An isoleucine on a loop of the target offers a greasy patch amid charged and polar side chains. That target is SSU72, the RNA polymerase II subunit A C-terminal domain phosphatase from Evosea, and the binder is a nanobody. Both the complexes and the binding outcomes come from computation, not measurement.

Target: MSTQSPTSTNNNISNIANQCNKRIAMVCASNQNRSLEAHHLFVKNGFKNIRSFGTSAHCKLPGPSIHQPNIFSFGTPYQEIYTSLKNQDQELYIRNGLLNMLERNISVKLAPEKWQEEQQSKFEIVYTFDQRVYDAVIEDLLQRDVSSSLLQPVHIINLQVKDTHEEAVGGAQHALEITSIIEKTLNWEEKLDQILEDFYKQTSRQFLHTLMFY

Starting nanobody: QVQLQESGGGLVQAGGSLRLSCAASGRTFILNVVGWFRQAPGKEREFVAAVILDGGTTYYADSVKGRFTISRDNAKNTVFLQMNSLKPEDTAVYYCAGFSSDWDVDADSELAYWGKGTQVTVSS

The two are predicted to dock like this:
């Protein structure tokens, strides 16, 4: 239905977002494309409490060849990454869309953040966009010291998304739609598996889901 | 789960040929790229060749261009490495790797699934 436009003019989505108190993390490998597209989309639609992260040892972006990526440390400001790629080969990185992507990233936050280094924040929902990232988030949560008897649930939801601009846009939209359904569903945690199965049947978006505890 | 199984390694005389196979099973829809890497004793694992599964674009390391050909069976989840004009310096364990990225295809990729490897030995 065209009333679910990706713009922020949809009053139904804006109302849902304004009332949502859930802390939501968007996670991919490098905190550059898929997680930032979702982060940007949720914030644009009025969701609060959105964070994004990457799980890899370093941030990687396409380079001159398939086996020669550009490598940056987490914490390197997106503006510095932008300048580095522009100085290296402006026409290449305009043509492959990376400079446009980095301009979007600059508008979202200062720098890519590493999932494993964020030990203080807790989330109700974590979206991952690749199975290896999903596995890494789960492994990290399992390794954390659980010295408290208070266990807070967190749902790890993987939506399998190819690391391209067009696929990242689609994946972000699907995360937004799932979150909207969650926000309209009484007792959503009990119904989450059914929500995801029905969404898969309608969209073919491959997913995984695990309940974890802090 | 994605599982990769290599086969076709062995001993061959210099100038000879071998054909390696990599069979993928499990959740193979998450793979965008399948490639070959090799590791000689005392050396780091290095890129050999890759194919992007959608569209079939291929890439080769300079050291193997013109001698090695990567291909796939369209009907099956199998990728091949045809190795011709083999040299003693091609001696290594050859690993099949699957990647969920079509651009982050290196030995250090955390998006990679690895096979167990198959030995190729080229005698002079």
């Amino acid at each position: 239905m065209s009333t679910q436009s990706p713009t922020s003019t949809n009053n139904n989505i804006s109302n849902i977002a304004n009332q949502c108190n859930k802390r939501i993390a968007m996670v991919c490998a490098s905190n550059q494309n898929r997680s930032l597209e979702a982060h940007h989309l949720f914030v644009k639609n009025g969701f609060k409490n959105i964070r994004s992260f990457g799980t890899s040892a370093h941030c990687k972006l396409p380079g001159p060849s398939i086996h020669q990526p550009n490598i940056f440390s987490f914490g390197t400001p997106y503006q510095e990454i932008y300048t580095s790629l522009k100085n290296q080969d402006q026409e290449l990185y305009i043509r492959n869309g990376l400079l446009n992507m980095l301009e979007r990233n600059i508008s979202v936050k200062l720098a890519p953040e590493k999932w494993q280094e964020e030990q203080q924040s807790k989330f109700e929902i974590v979206y991952t966009f690749d199975q290896r990232v999903y596995d890494a988030v789960i492994e990290d949560l399992l390794q954390r010291d659980v010295s408290s008897s208070l266990l807070q649930p967190v749902h790890i939801i993987n939506l399998q998304v190819k690391d391209t601009h067009e696929e990242a846009v689609g994946g972000a939209q699907h995360a937004l739609e799932i979150t909207s359904i969650i926000e309209k569903t009484l007792n959503w945690e009990e119904k989450l598996d059914q929500i995801l199965e029905d969404f898969y049947k309608q969209t073919s978006r491959q997913f995984l889901h695990t309940l974890m505890f802090y | 789960q994605v599982q990769l199984q290599e086969s076709g390694g062995g001993l061959v005389q210099a100038g000879g040929s071998l054909r390696l196979s990599c069979a993928a099973s499990g959740r193979t829809f998450i793979l965008n790229v399948v490639g070959w890497f090799r590791q000689a004793p005392g050396k780091e694992r290095e890129f050999v060749a890759a194919v992007i599964l959608d569209g079939g674009t291929t890439y080769y390391a300079d050291s193997v261009k013109g001698r090695f050909t990567i291909s796939r069976d369209n009907a099956k989840n199998t990728v091949f490495l045809q190795m011709n004009s083999l040299k003693p310096e091609d001696t290594a364990v050859y690993y099949c790797a699957g990647f969920s990225s079509d651009w982050d295809v290196d030995a250090d990729s955390e998006l990679a699934y690895w096979g167990k490897g198959t030995q190729v030995t080229v005698s002079s």

Numbering runs sequentially along each chain, without an antibody scheme. Each mutant is compared with its parent, the best design so far.

What would you expect from Y59S+D108N, where the binder's Y59 in CDR2 rests on target I66 and its D108 in CDR3 grazes target K60? Probably stronger binding, by prediction, and this mutant becomes the parent. S59 still meets I66, and N108 still grazes K60. The contacts do not explain the gain, and neither replacement can be credited alone.

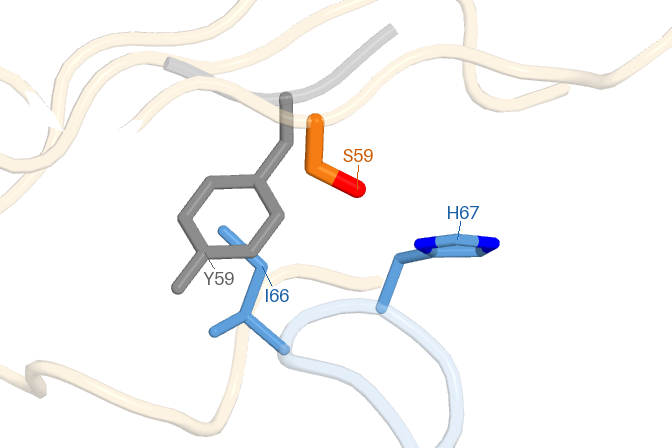
Y59S beside target I66 and H67, with the old side chain gray, the new one orange and target residues blue. Only one of the repeated predictions is pictured each time, with dashes for its possible hydrogen bonds; the text goes by what most predictions agree on, which may be fewer bonds.

CDR3 residue L111 lies against target A29, so does L111D make a weaker binder? Yes, a weaker one is predicted. The new carboxylate sits near target D130, and the binder's S100 loses its hydrogen bond to that residue while F29 and I30 lose some packing. In this pose, like charges probably repel.

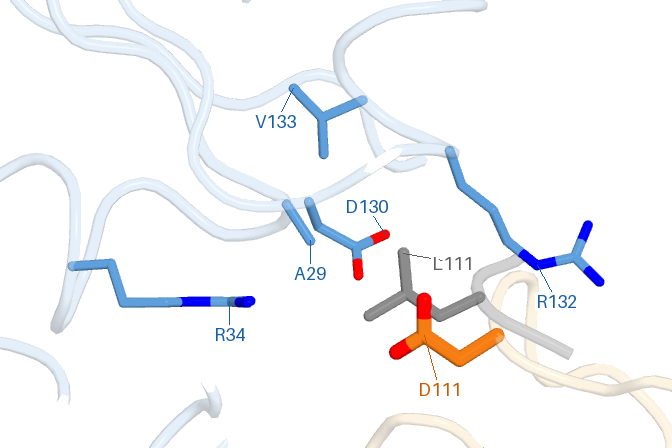
L111D with target A29, R34, D130, R132 and V133.

What's the likely effect of E110N, given that this CDR3 glutamate touches target S56 and hydrogen-bonds to the backbone of A57? A computed loss in binding. Asparagine bonds to S56 instead, and may be too short to reach A57.

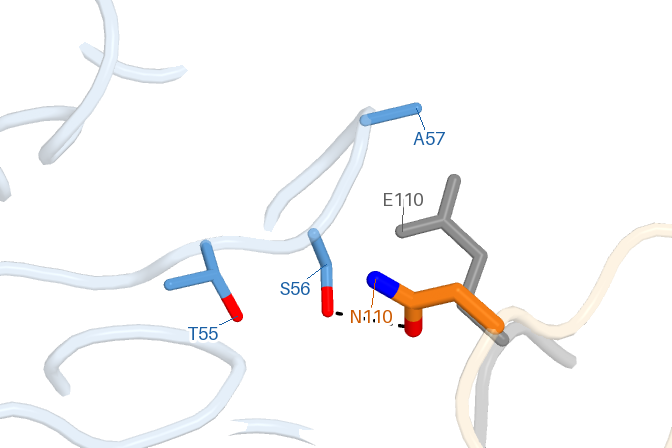
E110N with target T55, S56 and A57.

In CDR3, S100 hydrogen-bonds to target D130 and Y113 leans on target R132; what should S100L+Y113H do? It is predicted to weaken binding greatly. The model cannot place this mutant reliably, so its contacts are unknown. Leucine lacks serine's hydroxyl and histidine offers a smaller ring, but their effects cannot be separated.

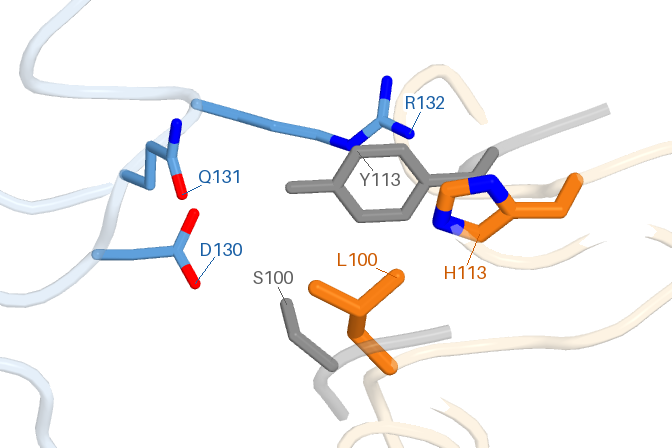
S100L+Y113H with target D130, Q131 and R132.

Does D104S, at a CDR3 aspartate salt-bridged to target K60, weaken the binder? Yes, according to the prediction. Serine only brushes K60 and I66. The binder's F29 picks up target Q160, but that apparently cannot make up for the lost charge pair.

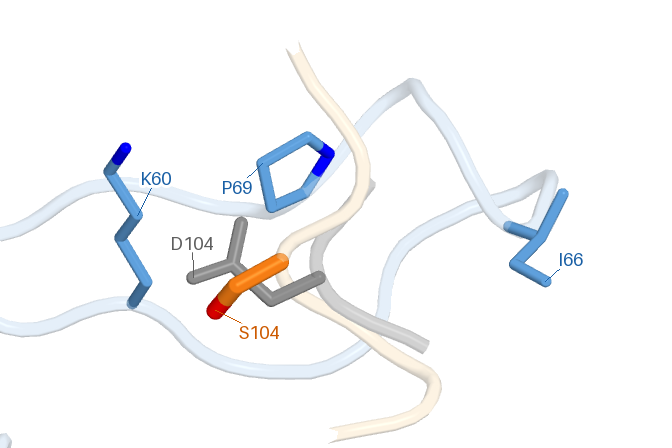
D104S with target K60, I66 and P69.

What is likely from A112L, where the CDR3 alanine makes a backbone hydrogen bond to target R132? A large predicted loss, with no dependable model of the complex. Leucine has the same backbone atoms, so its bulk may be the trouble, although no contacts are available to confirm that.

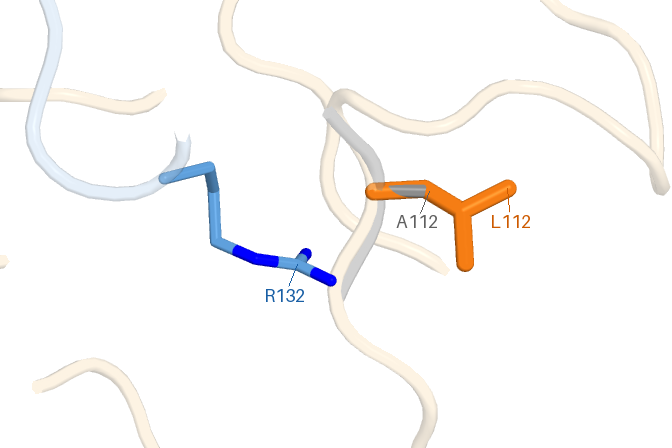
A112L with target R132.

How would you expect Y113R to change binding, with the tyrosine lying against target R132? It should weaken it sharply, the model says. A ring that can pair with arginine gives way to another positive charge, which probably repels R132. The binder's N32 also loses target K162.

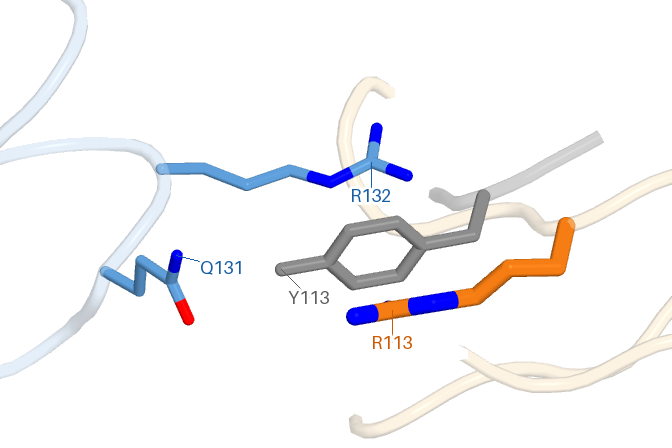
Y113R with target Q131 and R132.

D102 in CDR3 only skims target I66 and T164; is D102E a weaker binder? Not weaker but stronger, in the prediction, and it becomes the parent. E102 itself hardly touches I66. However, the binder's S101 now packs against and hydrogen-bonds to target D163, and V33 reaches I66, while W103 leaves target K60. The extra methylene may act indirectly, letting the loop settle differently.

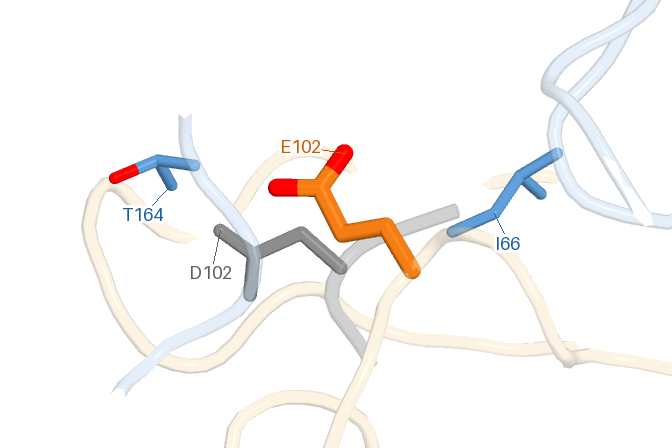
D102E with target I66 and T164.

What's the likely effect of Y113I on a position where tyrosine still rests on target R132? A large computed loss. Isoleucine scarcely reaches R132, and despite some new contacts elsewhere, the binder's W103 loses target N33 and L98. Together with Y113R, this suggests that the broad aromatic face matters and hydrophobicity alone is not enough.

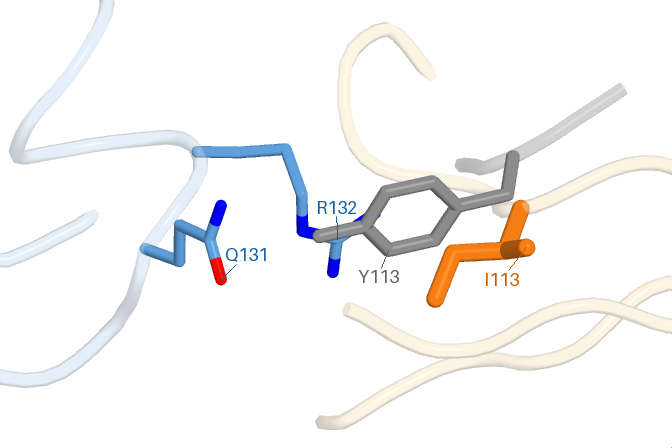
Y113I with target Q131 and R132.

What would S101G do, now that this CDR3 serine touches and hydrogen-bonds to target D163? Probably weaken binding a great deal, as modelled. Glycine makes almost no contact with D163, and the binder's W103 loses target N33, L98 and M101. The serine's bond may help hold the tryptophan in place.

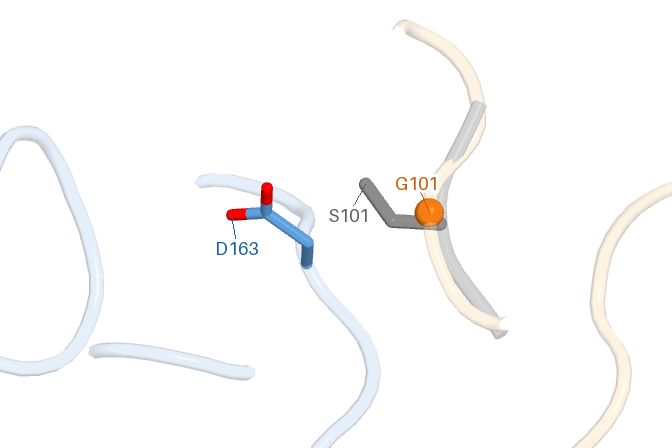
S101G with target D163.

With S59 in CDR2 now just grazing target I66 and H67, does S59L make a weaker binder? Yes, weaker by prediction. Leucine does pack against I66, normally a suitable partner, so the contacts leave the loss unexplained.

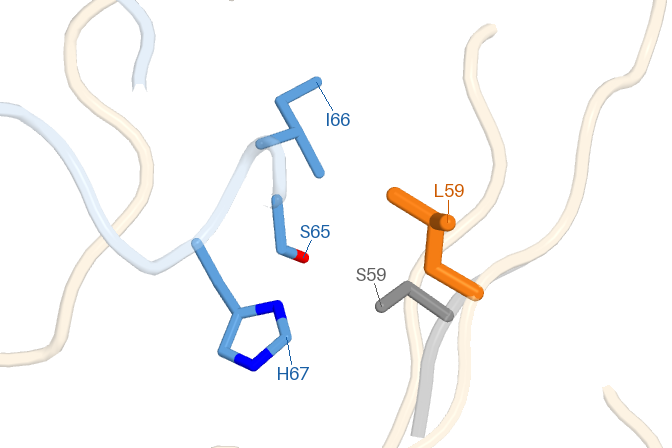
S59L with target S65, I66 and H67.

What's the likely effect of L111D in the current parent, where the leucine touches target A29 and R132? A predicted gain, and this mutant becomes the parent. D111 hydrogen-bonds to target S56, packs against R132 and makes a backbone hydrogen bond to it, while the binder's R27 adds packing on target Q131. The same replacement fared worse before D102E, the only difference between the two parents. The resettled loop seems to steer the aspartate toward S56 instead of D130.

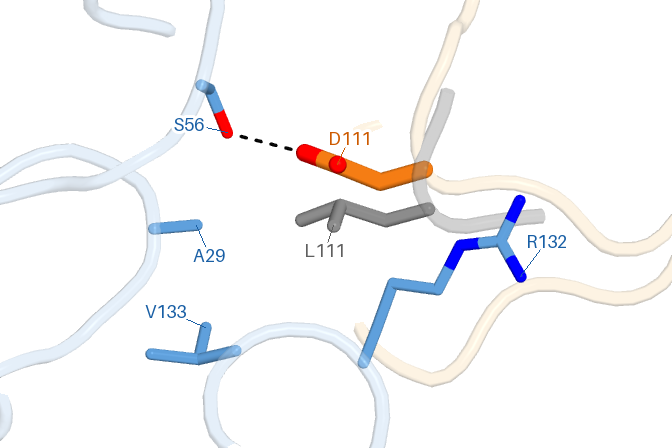
L111D with target A29, S56, R132 and V133.

W103 in CDR3 nestles among target N33, L61, P62, L98, M101, D163 and H165 and hydrogen-bonds to the D163 backbone; what would you expect of W103R? Much weaker predicted binding. Arginine gains a salt bridge to D163 and touches K60, L61 and P62, but it approaches the positive target R34 and gives up the other pocket contacts. The binder's D104 also loses its bridge to K60. This partly hydrophobic pocket appears to need a large ring more than a charge.

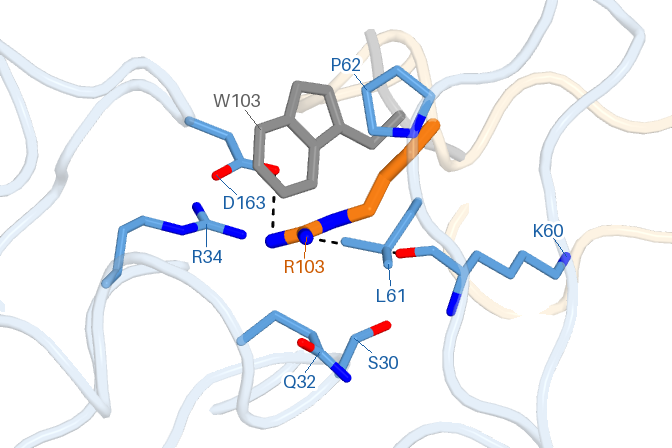
W103R with target S30, Q32, R34, K60, L61, P62 and D163.

Is the binder weaker with S100D, where serine hydrogen-bonds to target D130? Yes, far weaker in the model. Carboxylate now faces carboxylate, and the likely repulsion comes with CDR1 losing contacts to target Q160, K162 and Q206.

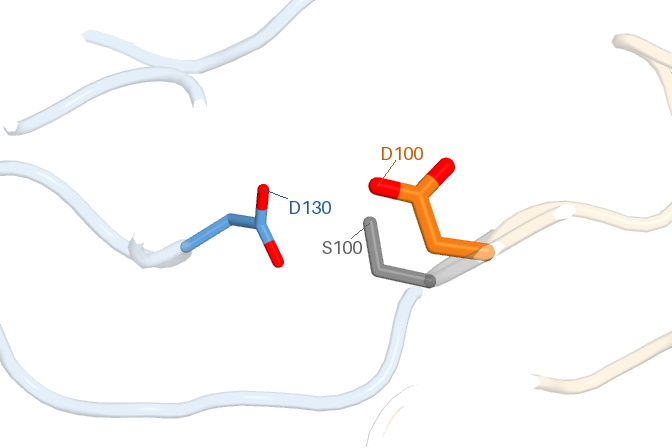
S100D with target D130.

What is likely from S59L in the parent carrying D111, where serine still only brushes target I66 and H67? A predicted loss again. Leucine meets I66, as does the binder's E102, but V33 loses it. Extra bulk here may merely reshuffle contacts around I66, though the cause remains uncertain.

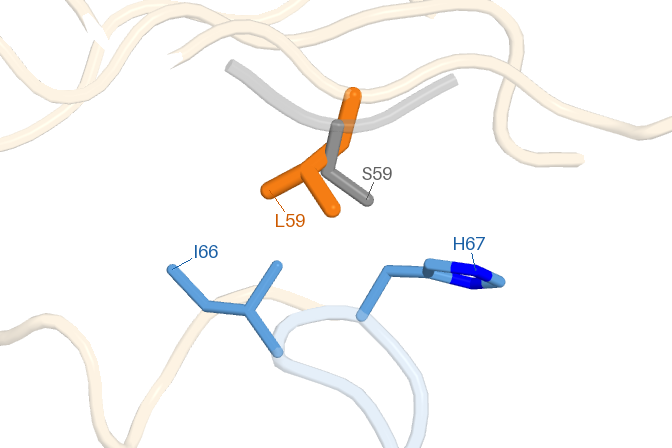
S59L with target I66 and H67.

What should D111N do, given that the aspartate hydrogen-bonds to target S56 and holds R132 through packing and a backbone bond? Probably nothing: predicted binding is about the same, and the parent stays. Asparagine keeps all these interactions, although the binder's W103, V105 and D106 shed some packing. Shape and hydrogen bonding seem to matter more here than charge.

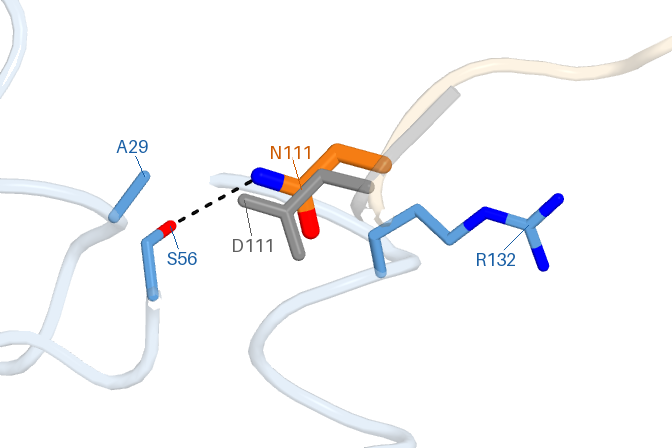
D111N with target A29, S56 and R132.

Does S101N, at the serine bonded to target D163, make a weaker binder? Yes, a much weaker one is predicted. Asparagine touches D163 without the hydrogen bond, and the binder's W103 shifts toward target K60, losing N33 and M101. As with glycine, losing that bond seems to unseat the tryptophan.

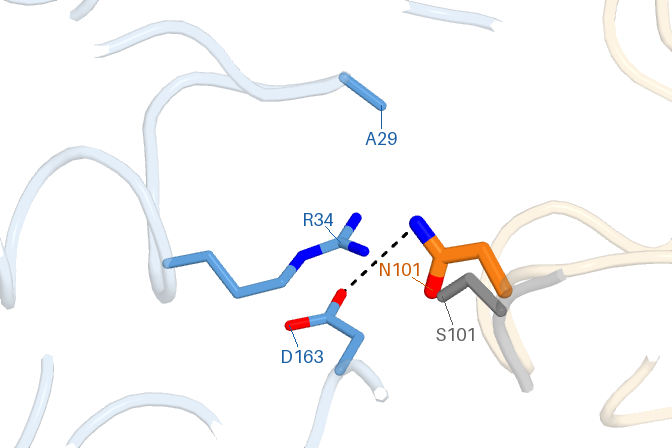
S101N with target A29, R34 and D163.

The best design overall carries Y59S+D102E+D108N+L111D. It is predicted to bind far better than the starting nanobody, and its interface is modelled with confidence.

Final nanobody: QVQLQESGGGLVQAGGSLRLSCAASGRTFILNVVGWFRQAPGKEREFVAAVILDGGTTSYADSVKGRFTISRDNAKNTVFLQMNSLKPEDTAVYYCAGFSSEWDVDANSEDAYWGKGTQVTVSS

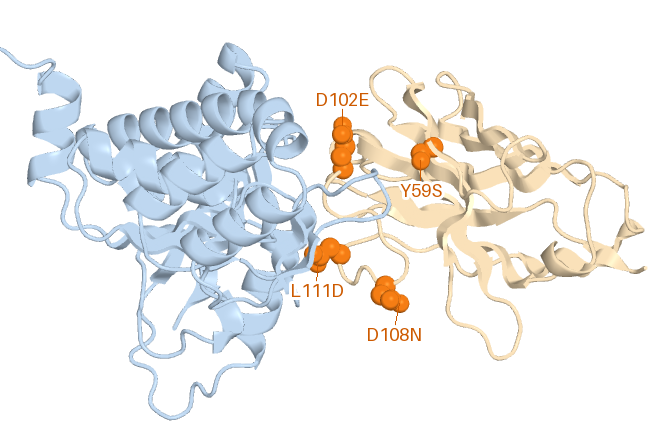
The final complex, with the target pale blue, the binder pale orange and side chains that differ from the start as orange spheres.

So what does this target want from a binder? The predictions favor an interface carried by CDR3, with tryptophan at 103 filling the pocket lined by target L61, P62, L98 and M101. They favor serines at 100 and 101 to hydrogen-bond with target D130 and D163, an acid at 104 for target K60, and glutamate at 110 to reach the A57 backbone. Target R132 is best met by tyrosine at 113, with a small alanine at 112. Glutamate is preferred at 102, and with it in place, aspartate or asparagine at 111 can bond to target S56.

The predictions disfavor like charges close to target D130, R132 or R34, leucine at 59 or 112, and any trade that costs the bond to D163 at 101. They also suggest that an added contact need not help, and that a replacement's worth can depend on the loop around it.